Designing a minibinder against a DUF1311 domain-containing protein

The target was a DUF1311 domain-containing protein from Rhodobacterales.

Target sequence: MTIRTATCAALLLCGLTAPQAQAASADLSLDALIDCARGPASSGVMCISEALEPCDAVVPETPAVAALCYQEARQSFEADFPAALDAVEAKEGEATGAEARIVVRYEVLTRALLCDRDTELLALKGGTEGEITRQKARCMTLVTGDTWLRLRLTTAPRPKP

Starting minibinder: MADDVFEFFRKNEGREFTFEEISSIFQQMKKELKKGALTDEQEKIFLEVHRIYSKKRLEKILA

Predicted starting complex, target first:
């Protein structure tokens, strides 16, 4: 049970542990996020955070993989913003639609400044460029997703219990 | 040549890129990252390009 137990198995273990970089993807379902947020015990931010687990699971040594994962999730929300805003206008009228466009713009702008603040604080504490970029990407994805989700919830029919 | 998008960006560091240009660079770097692990230098460059792209994209969306 000693020195030679590894010799024959080394070939098989090497094949199982080969290093490889893999892209991570949250693979978001926007409808699933809306359904989660309608749940009686859920919040929109919590639902989005859970969906980002594949990005959160990326090892610290590959921050570019994590940043891309968050960016692609963020782009899914951004791609749906025009339709979400159009749905508000269709349901509530042109004036309410115009108001929603202004509110969304300023909400994203102001909360983006909070992401910048948190990035500066991380830099002050000695965060690496990779850690800073990863944190910023996650923060912006949450801001964008939460804004999108709240907008969608204003027009989504709520099923009765 | 322009086979290596990371070397292209490094040689042009300091140049002001348009959104269209940085988007193209980012898409090429994204493709390379999805093929496999970046070197430490390539990752540093990727992170810088991502920062530039993300800022310009936000400006475009909010304009």
């Amino acid at each position: 049970m000693t020195i030679r137990t590894a010799t024959c198995a080394a070939l098989l273990l090497c094949g199982l542990t080969a290093p490889q970089a893999q892209a991570a993807s949250a693979d978001l379902s926007l409808d699933a996020l809306i359904d989660c947020a309608r749940g009686p015990a859920s919040s929109g931010v919590m639902c989005i955070s859970e969906a980002l687990e594949p990005c959160d699971a990326v090892v610290p040594e590959t921050p570019a993989v994590a940043a891309l994962c968050y960016q692609e999730a963020r782009q899914s929300f951004e791609a749906d913003f025009p339709a979400a805003l159009d749905a508000v206008e269709a349901k509530e009228g042109e004036a309410t639609g115009a108001e929603a466009r202004i509110v969304v713009r300023y909400e994203v702008l102001t909360r983006a400044l909070l992401c910048d603040r948190d990035t500066e604080l991380l830099a002050l504490k000695g965060g690496t460029e990779g850690e800073i970029t990863r944190q910023k990407a996650r923060c912006m994805t949450l801001v964008t997703g939460d804004t999108w989700l709240r907008l969608r919830l204003t027009t989504a029919p709520r099923p009765k219990p | 040549m322009a086979d290596d998008v990371f070397e292209f960006f490094r040689k042009n560091e300091g140049r002001e890129f348009t959104f269209e240009e940085i988007s193209s660079i980012f898409q090429q770097m994204k493709k390379e990252l999805k093929k496999g692990a970046l070197t430490d230098e390539q990752e540093k460059i990727f992170l810088e390009v991502h920062r530039i792209y993300s800022k310009k994209r936000l400006e475009k969306i909010l304009a």

All structures and binding outcomes here are computed predictions, with no affinity measurements behind them.

Round 1. The change F26→V gave a variant predicted to bind the target worse than the template, meaning the best design so far, which here was the starting sequence. In the binder's second helix, F26 had rested against target Q71. The valine variant could not be placed on the target with confidence, so its contacts were unknown. Valine is much shorter than phenylalanine and may have failed to span the gap between the helices.

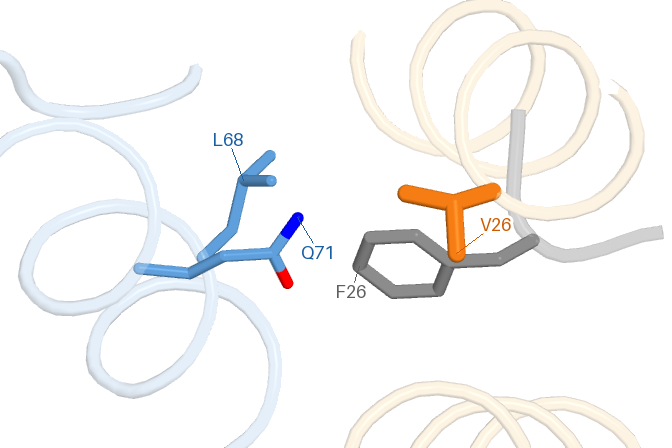
F26→V near target L68 and Q71, with the old side chain in gray, the new one in orange and the target's residues in blue. Dashes in these pictures mark polar contacts in a single prediction; some don't hold up in repeat predictions, and the text doesn't count them.

Round 2. The predicted effect of L47→N on binding was severely detrimental. L47, in the binder's third helix, had lain against target P63, A64 and T133, and the variant yielded no reliable model of the complex. Those neighbors offer largely nonpolar surface. A small amide would cover it less well and would shed water at a cost, which plausibly accounted for the decline.

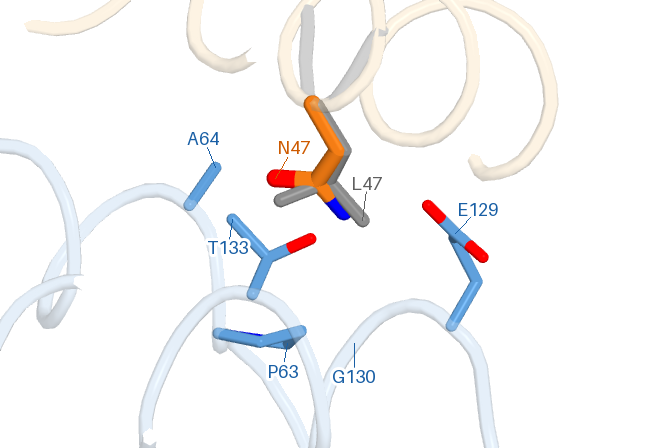
L47→N, with the variant laid onto the earlier design's pose, near target P63, A64, E129, G130 and T133.

Round 3. For R57→L, the computed verdict on binding was a loss. Farther along the third helix, R57 had leaned on target Q75 and formed a salt bridge with target E78. The variant's position on the target was uncertain, but leucine could not have supplied that charge pair, and its absence was a likely cause.

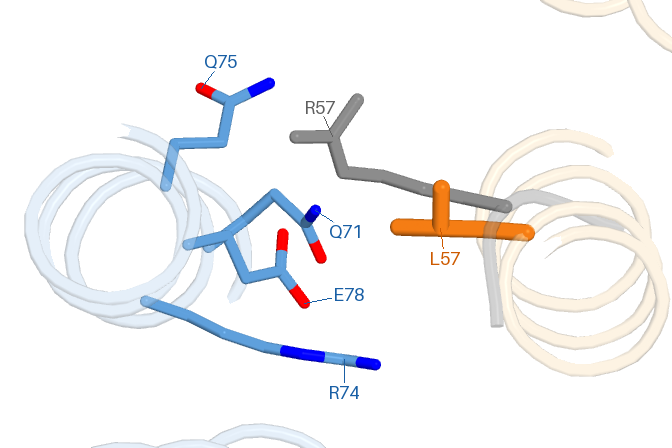
R57→L beside target Q71, R74, Q75 and E78.

Round 4. With A37→P in place, predicted binding was about the same as for the template. A37 sat in the loop between the binder's second and third helices and had no consistent contact with the target. Proline touched Q22 in a target loop, while binder K34 lost its contact with target L68. The two differences may have canceled, or neither may have mattered much. The template kept its alanine.

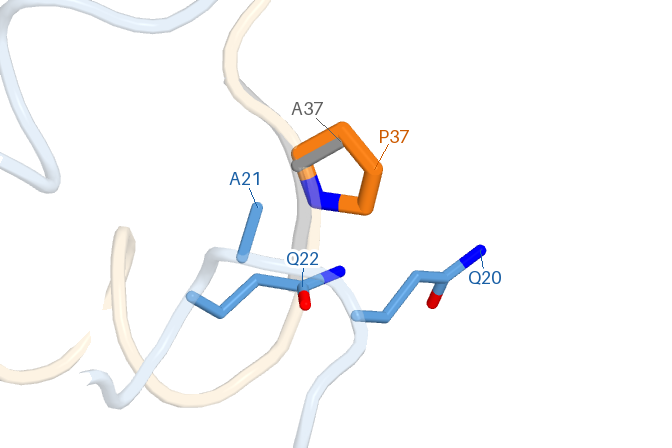
A37→P near target Q20, A21 and Q22.

Round 5. The affinity of the R57→K variant was estimated to be lower than that of the template. Lysine preserved the positive charge that had paired with target E78, yet no dependable binding pose emerged. Charge alone was apparently insufficient. Arginine reaches farther, and its flat guanidinium group can donate hydrogen bonds to both oxygens of a carboxylate, a geometry that lysine cannot reproduce.

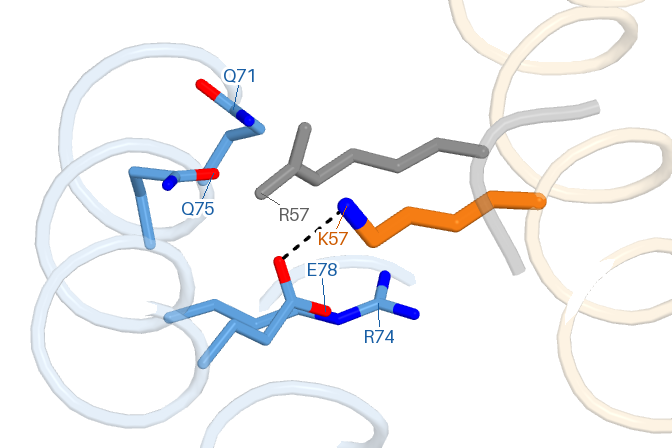
R57→K beside target Q71, R74, Q75 and E78.

Round 6. Computationally, the binder carrying Y53→H bound unfavorably compared with the template. From the third helix, Y53 had pressed against target Q71 and hydrogen-bonded to target Q75. Histidine is also aromatic and capable of hydrogen bonding, but it is shorter and may not have served both glutamines at once. The modelled complex was too uncertain to confirm this.

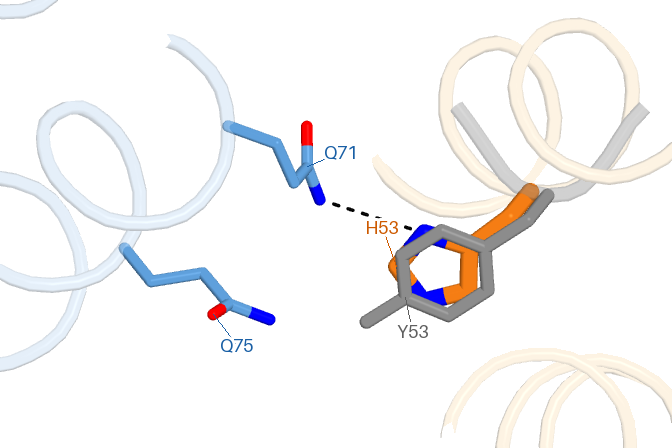
Y53→H beside target Q71 and Q75.

Round 7. The L58→Y variant was predicted to bind less well than the template. L58, on the third helix, had only grazed target R74, V108, A112 and M140. Such loose contact might suggest room for a larger residue, but the tyrosine variant found no convincing pose. Its rigid ring may have been the wrong size or shape for the space.

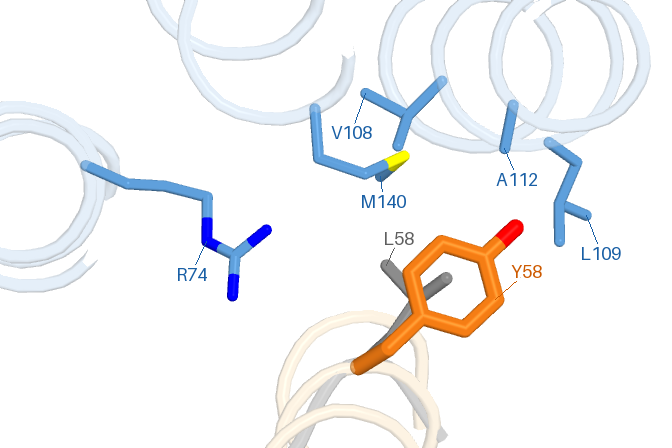
L58→Y among target R74, V108, L109, A112 and M140.

Round 8. The effect of K30→R on computed binding was neutral. K30, in the second helix, had lain along target L68. Arginine preserved that contact and added a salt bridge to target E72, which binder K34 already engaged. An extra charge pair at a protein surface often earns little because it competes with water, and that may have been so here. Lysine stayed in the template.

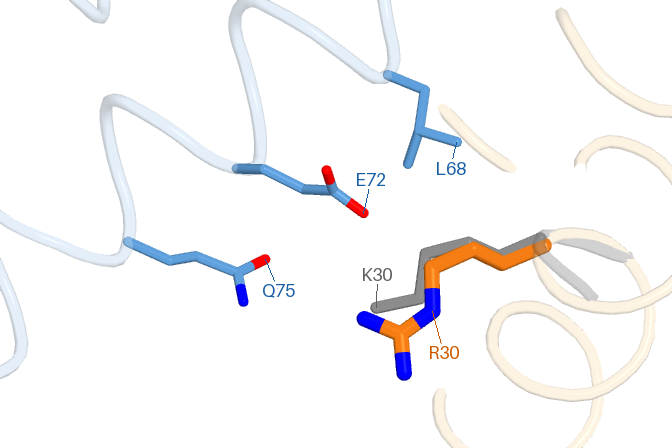
K30→R near target L68, E72 and Q75.

Round 9. The binding prediction for R57→Y was a loss. Tyrosine offered bulk and a hydroxyl but no positive charge for target E78, and the variant could not be positioned reliably. Together with the leucine and lysine results, this suggested that the site depended on arginine's combination of reach, shape and charge.

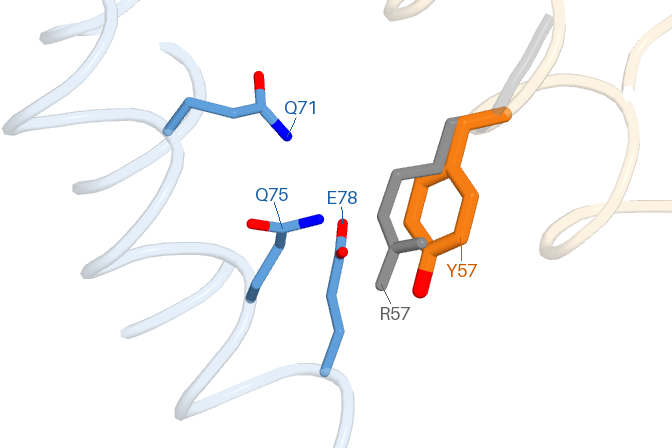
R57→Y, with the variant laid onto the earlier design's pose, beside target Q71, Q75 and E78.

Round 10. With H50→L in place, predicted binding was far stronger than for the template. H50, in the middle of the third helix, had contacted target A67 and hydrogen-bonded to target Q71. Leucine gave up the hydrogen bond and nestled against both residues. Binder S54 switched its hydrogen bond from target R74 to Q71, and binder K34 lost contact with target L68. A nonpolar side chain probably suited the surface around A67 better than a polar ring, while serine took over as a partner for the glutamine. This variant became the template.

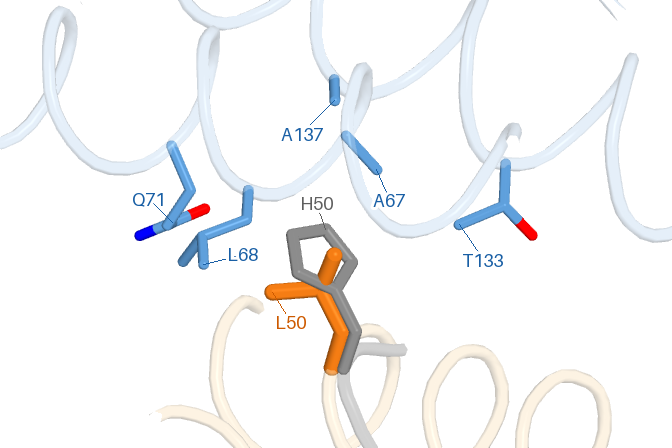
H50→L among target A67, L68, Q71, T133 and A137.

Round 11. The affinity of the E43→V variant was estimated to be far below that of the new template. Near the start of the binder's third helix, E43 had lain against target P63 and A64 and hydrogen-bonded to the backbone of A64. Valine merely brushed A64. Backbone NH groups at the beginning of a helix lack partners within it, so the glutamate probably acted as a cap for the target's helix, a role closed to valine.

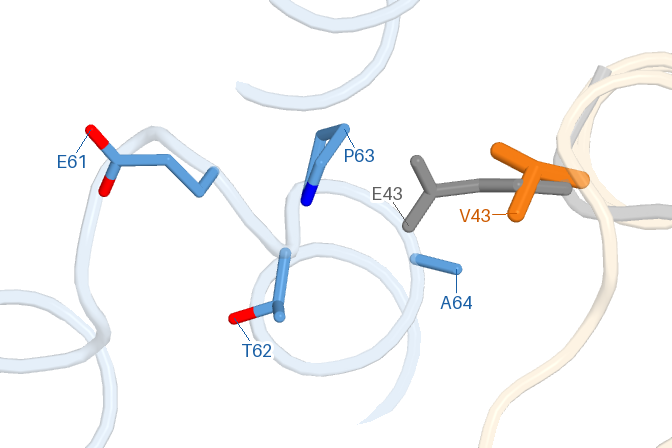
E43→V near target E61, T62, P63 and A64.

Round 12. Computationally, the binder carrying R57→L, now tried alongside L50, bound unfavorably compared with the template. This time the model was clear enough to interpret. Leucine retained the contact with target Q75, but the salt bridge to target E78 was gone, supporting the inference that nonpolar contact could not replace the charge pair.

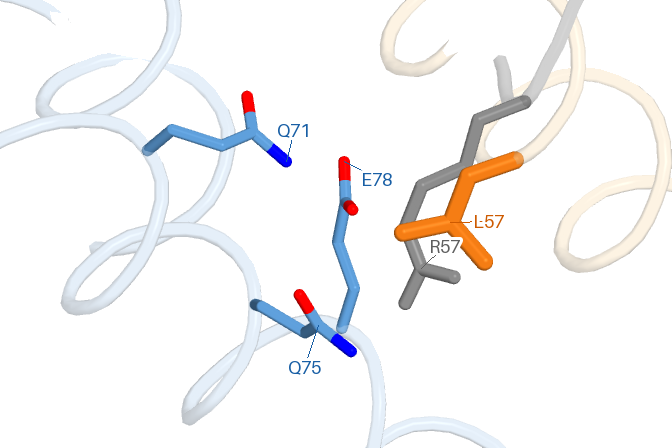
R57→L in the L50 template, beside target Q71, Q75 and E78.

Round 13. The L58→Q variant was predicted to bind better than the template. Leucine had by now settled against target V108, whereas glutamine formed a hydrogen bond with target R74. That arginine had lost its bond to binder S54 in round 10, and a slender, flexible amide could plausibly reach it where the stiff tyrosine of round 7 had not fitted. Q58 was carried forward with L50.

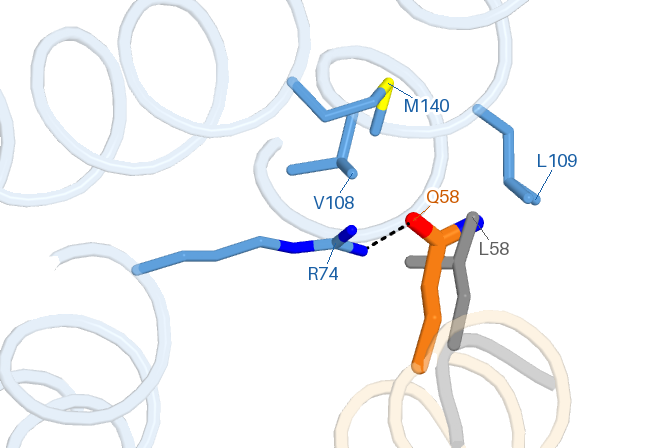
L58→Q among target R74, V108, L109 and M140.

Round 14. The predicted effect of E43→A on binding was strongly detrimental. Alanine touched target A64 and V65 but could not make the glutamate's backbone hydrogen bond, and the binder shifted on the target. Binder D40 moved against target T62 and A64 and took up a bond to the A64 backbone. Meanwhile, binder F26 and K30 lost the contacts they had in this template with target L68, and K30 lost a salt bridge to target E72. The substitute cap seemed to come at the expense of the second helix's grip.

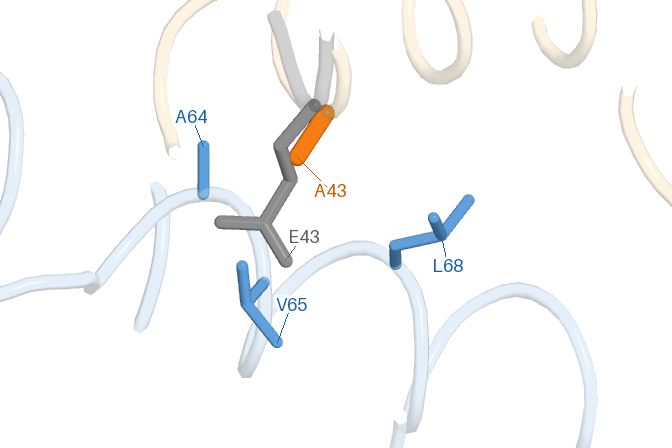
E43→A, with the old binder laid onto the new pose, near target A64, V65 and L68.

Round 15. For K30→M, the computed verdict was a large loss of binding. In this template, K30 both lay along target L68 and paired with target E72. Methionine kept the nonpolar contact but lacked the charge. Since arginine had been tolerated earlier, the position appeared to need a long, positively charged side chain, with either basic residue sufficing.

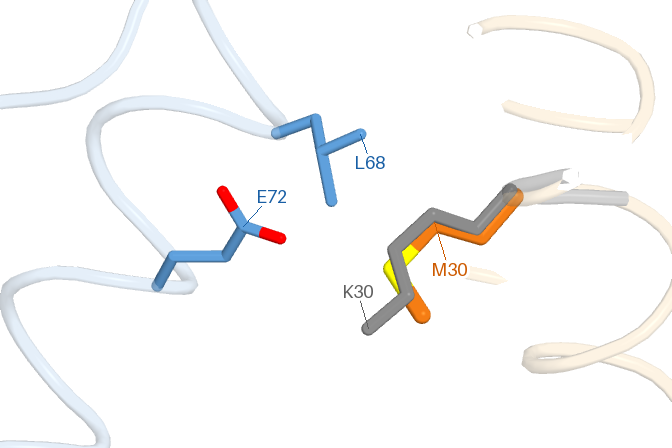
K30→M beside target L68 and E72.

Round 16. With L47→Y in place, predicted binding was stronger than for the template. Leucine had contacted target P63, A64 and T133. Tyrosine gave up P63, kept A64 and T133, extended to E129 and G130, and hydrogen-bonded to the A64 backbone. Binder E43 lost its own bond to that backbone and its contact with P63, and binder F46 left target L68. Elsewhere, binder K34, R57 and I61 gained packing against target L68, E78 and F81, respectively. Tyrosine apparently took over the capping role while providing the broad surface that asparagine had lacked. Y47 joined L50 and Q58 in the template.

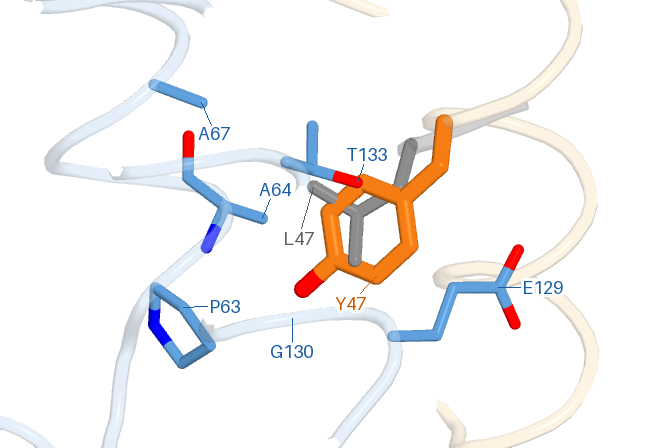
L47→Y among target P63, A64, A67, E129, G130 and T133.

Round 17. The affinity of the I61→V variant was estimated to be close to that of the template. Near the end of the third helix, valine contacted target E78 and F81 just as isoleucine had, although binder K34 slipped away from target L68. Isoleucine's extra carbon seemed to contribute little, and the template was left unchanged.

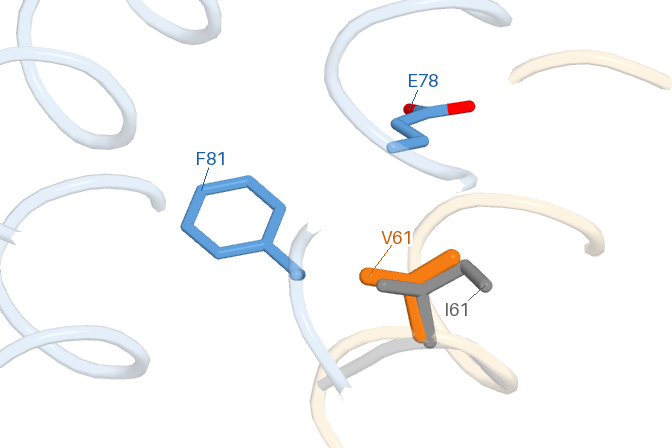
I61→V beside target E78 and F81.

The best design overall was the one from round 16, combining H50→L, L58→Q and L47→Y. It was predicted to bind far better than the starting minibinder, and its interface was modelled with confidence.

Final minibinder: MADDVFEFFRKNEGREFTFEEISSIFQQMKKELKKGALTDEQEKIFYEVLRIYSKKRQEKILA

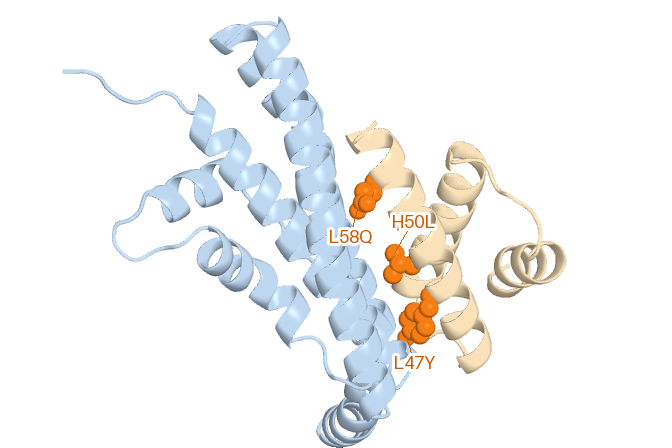
The final complex, with the target in pale blue, the binder in pale orange and the side chains that differ from the start as orange spheres.

The predictions favored a binder that covered the target's helical surface around A64, A67 and L68 with nonpolar groups and met the nearby polar residues with well-matched partners. Leucine at binder position 50, against target Q71, was preferred to histidine and gave the largest predicted gain. Position 47 favored tyrosine, whose ring could span from target A64 to T133 while its hydroxyl offered a bond to the A64 backbone. Binder F26, L33 and F46 completed the nonpolar contact in this region, though only F26 was tested.

Among the polar contacts, the predictions favored lysine or arginine at binder position 30 for target E72, tyrosine at 53 for Q75, arginine specifically at 57 for E78, and glutamine at 58 for R74. At the far end, binder L62 rested on target R105 and V108, and position 61 accepted either isoleucine or valine. Loop position 37 tolerated proline without benefit.

The predictions disfavored shortening the aromatic residues at 26 and 53, a small polar residue at 47, tyrosine at 58, and loss of charge at 30 or 57. They also strongly disfavored small nonpolar residues at 43 while glutamate there was bonded to the A64 backbone. Whether E43 still mattered once Y47 had taken over that bond was not tested.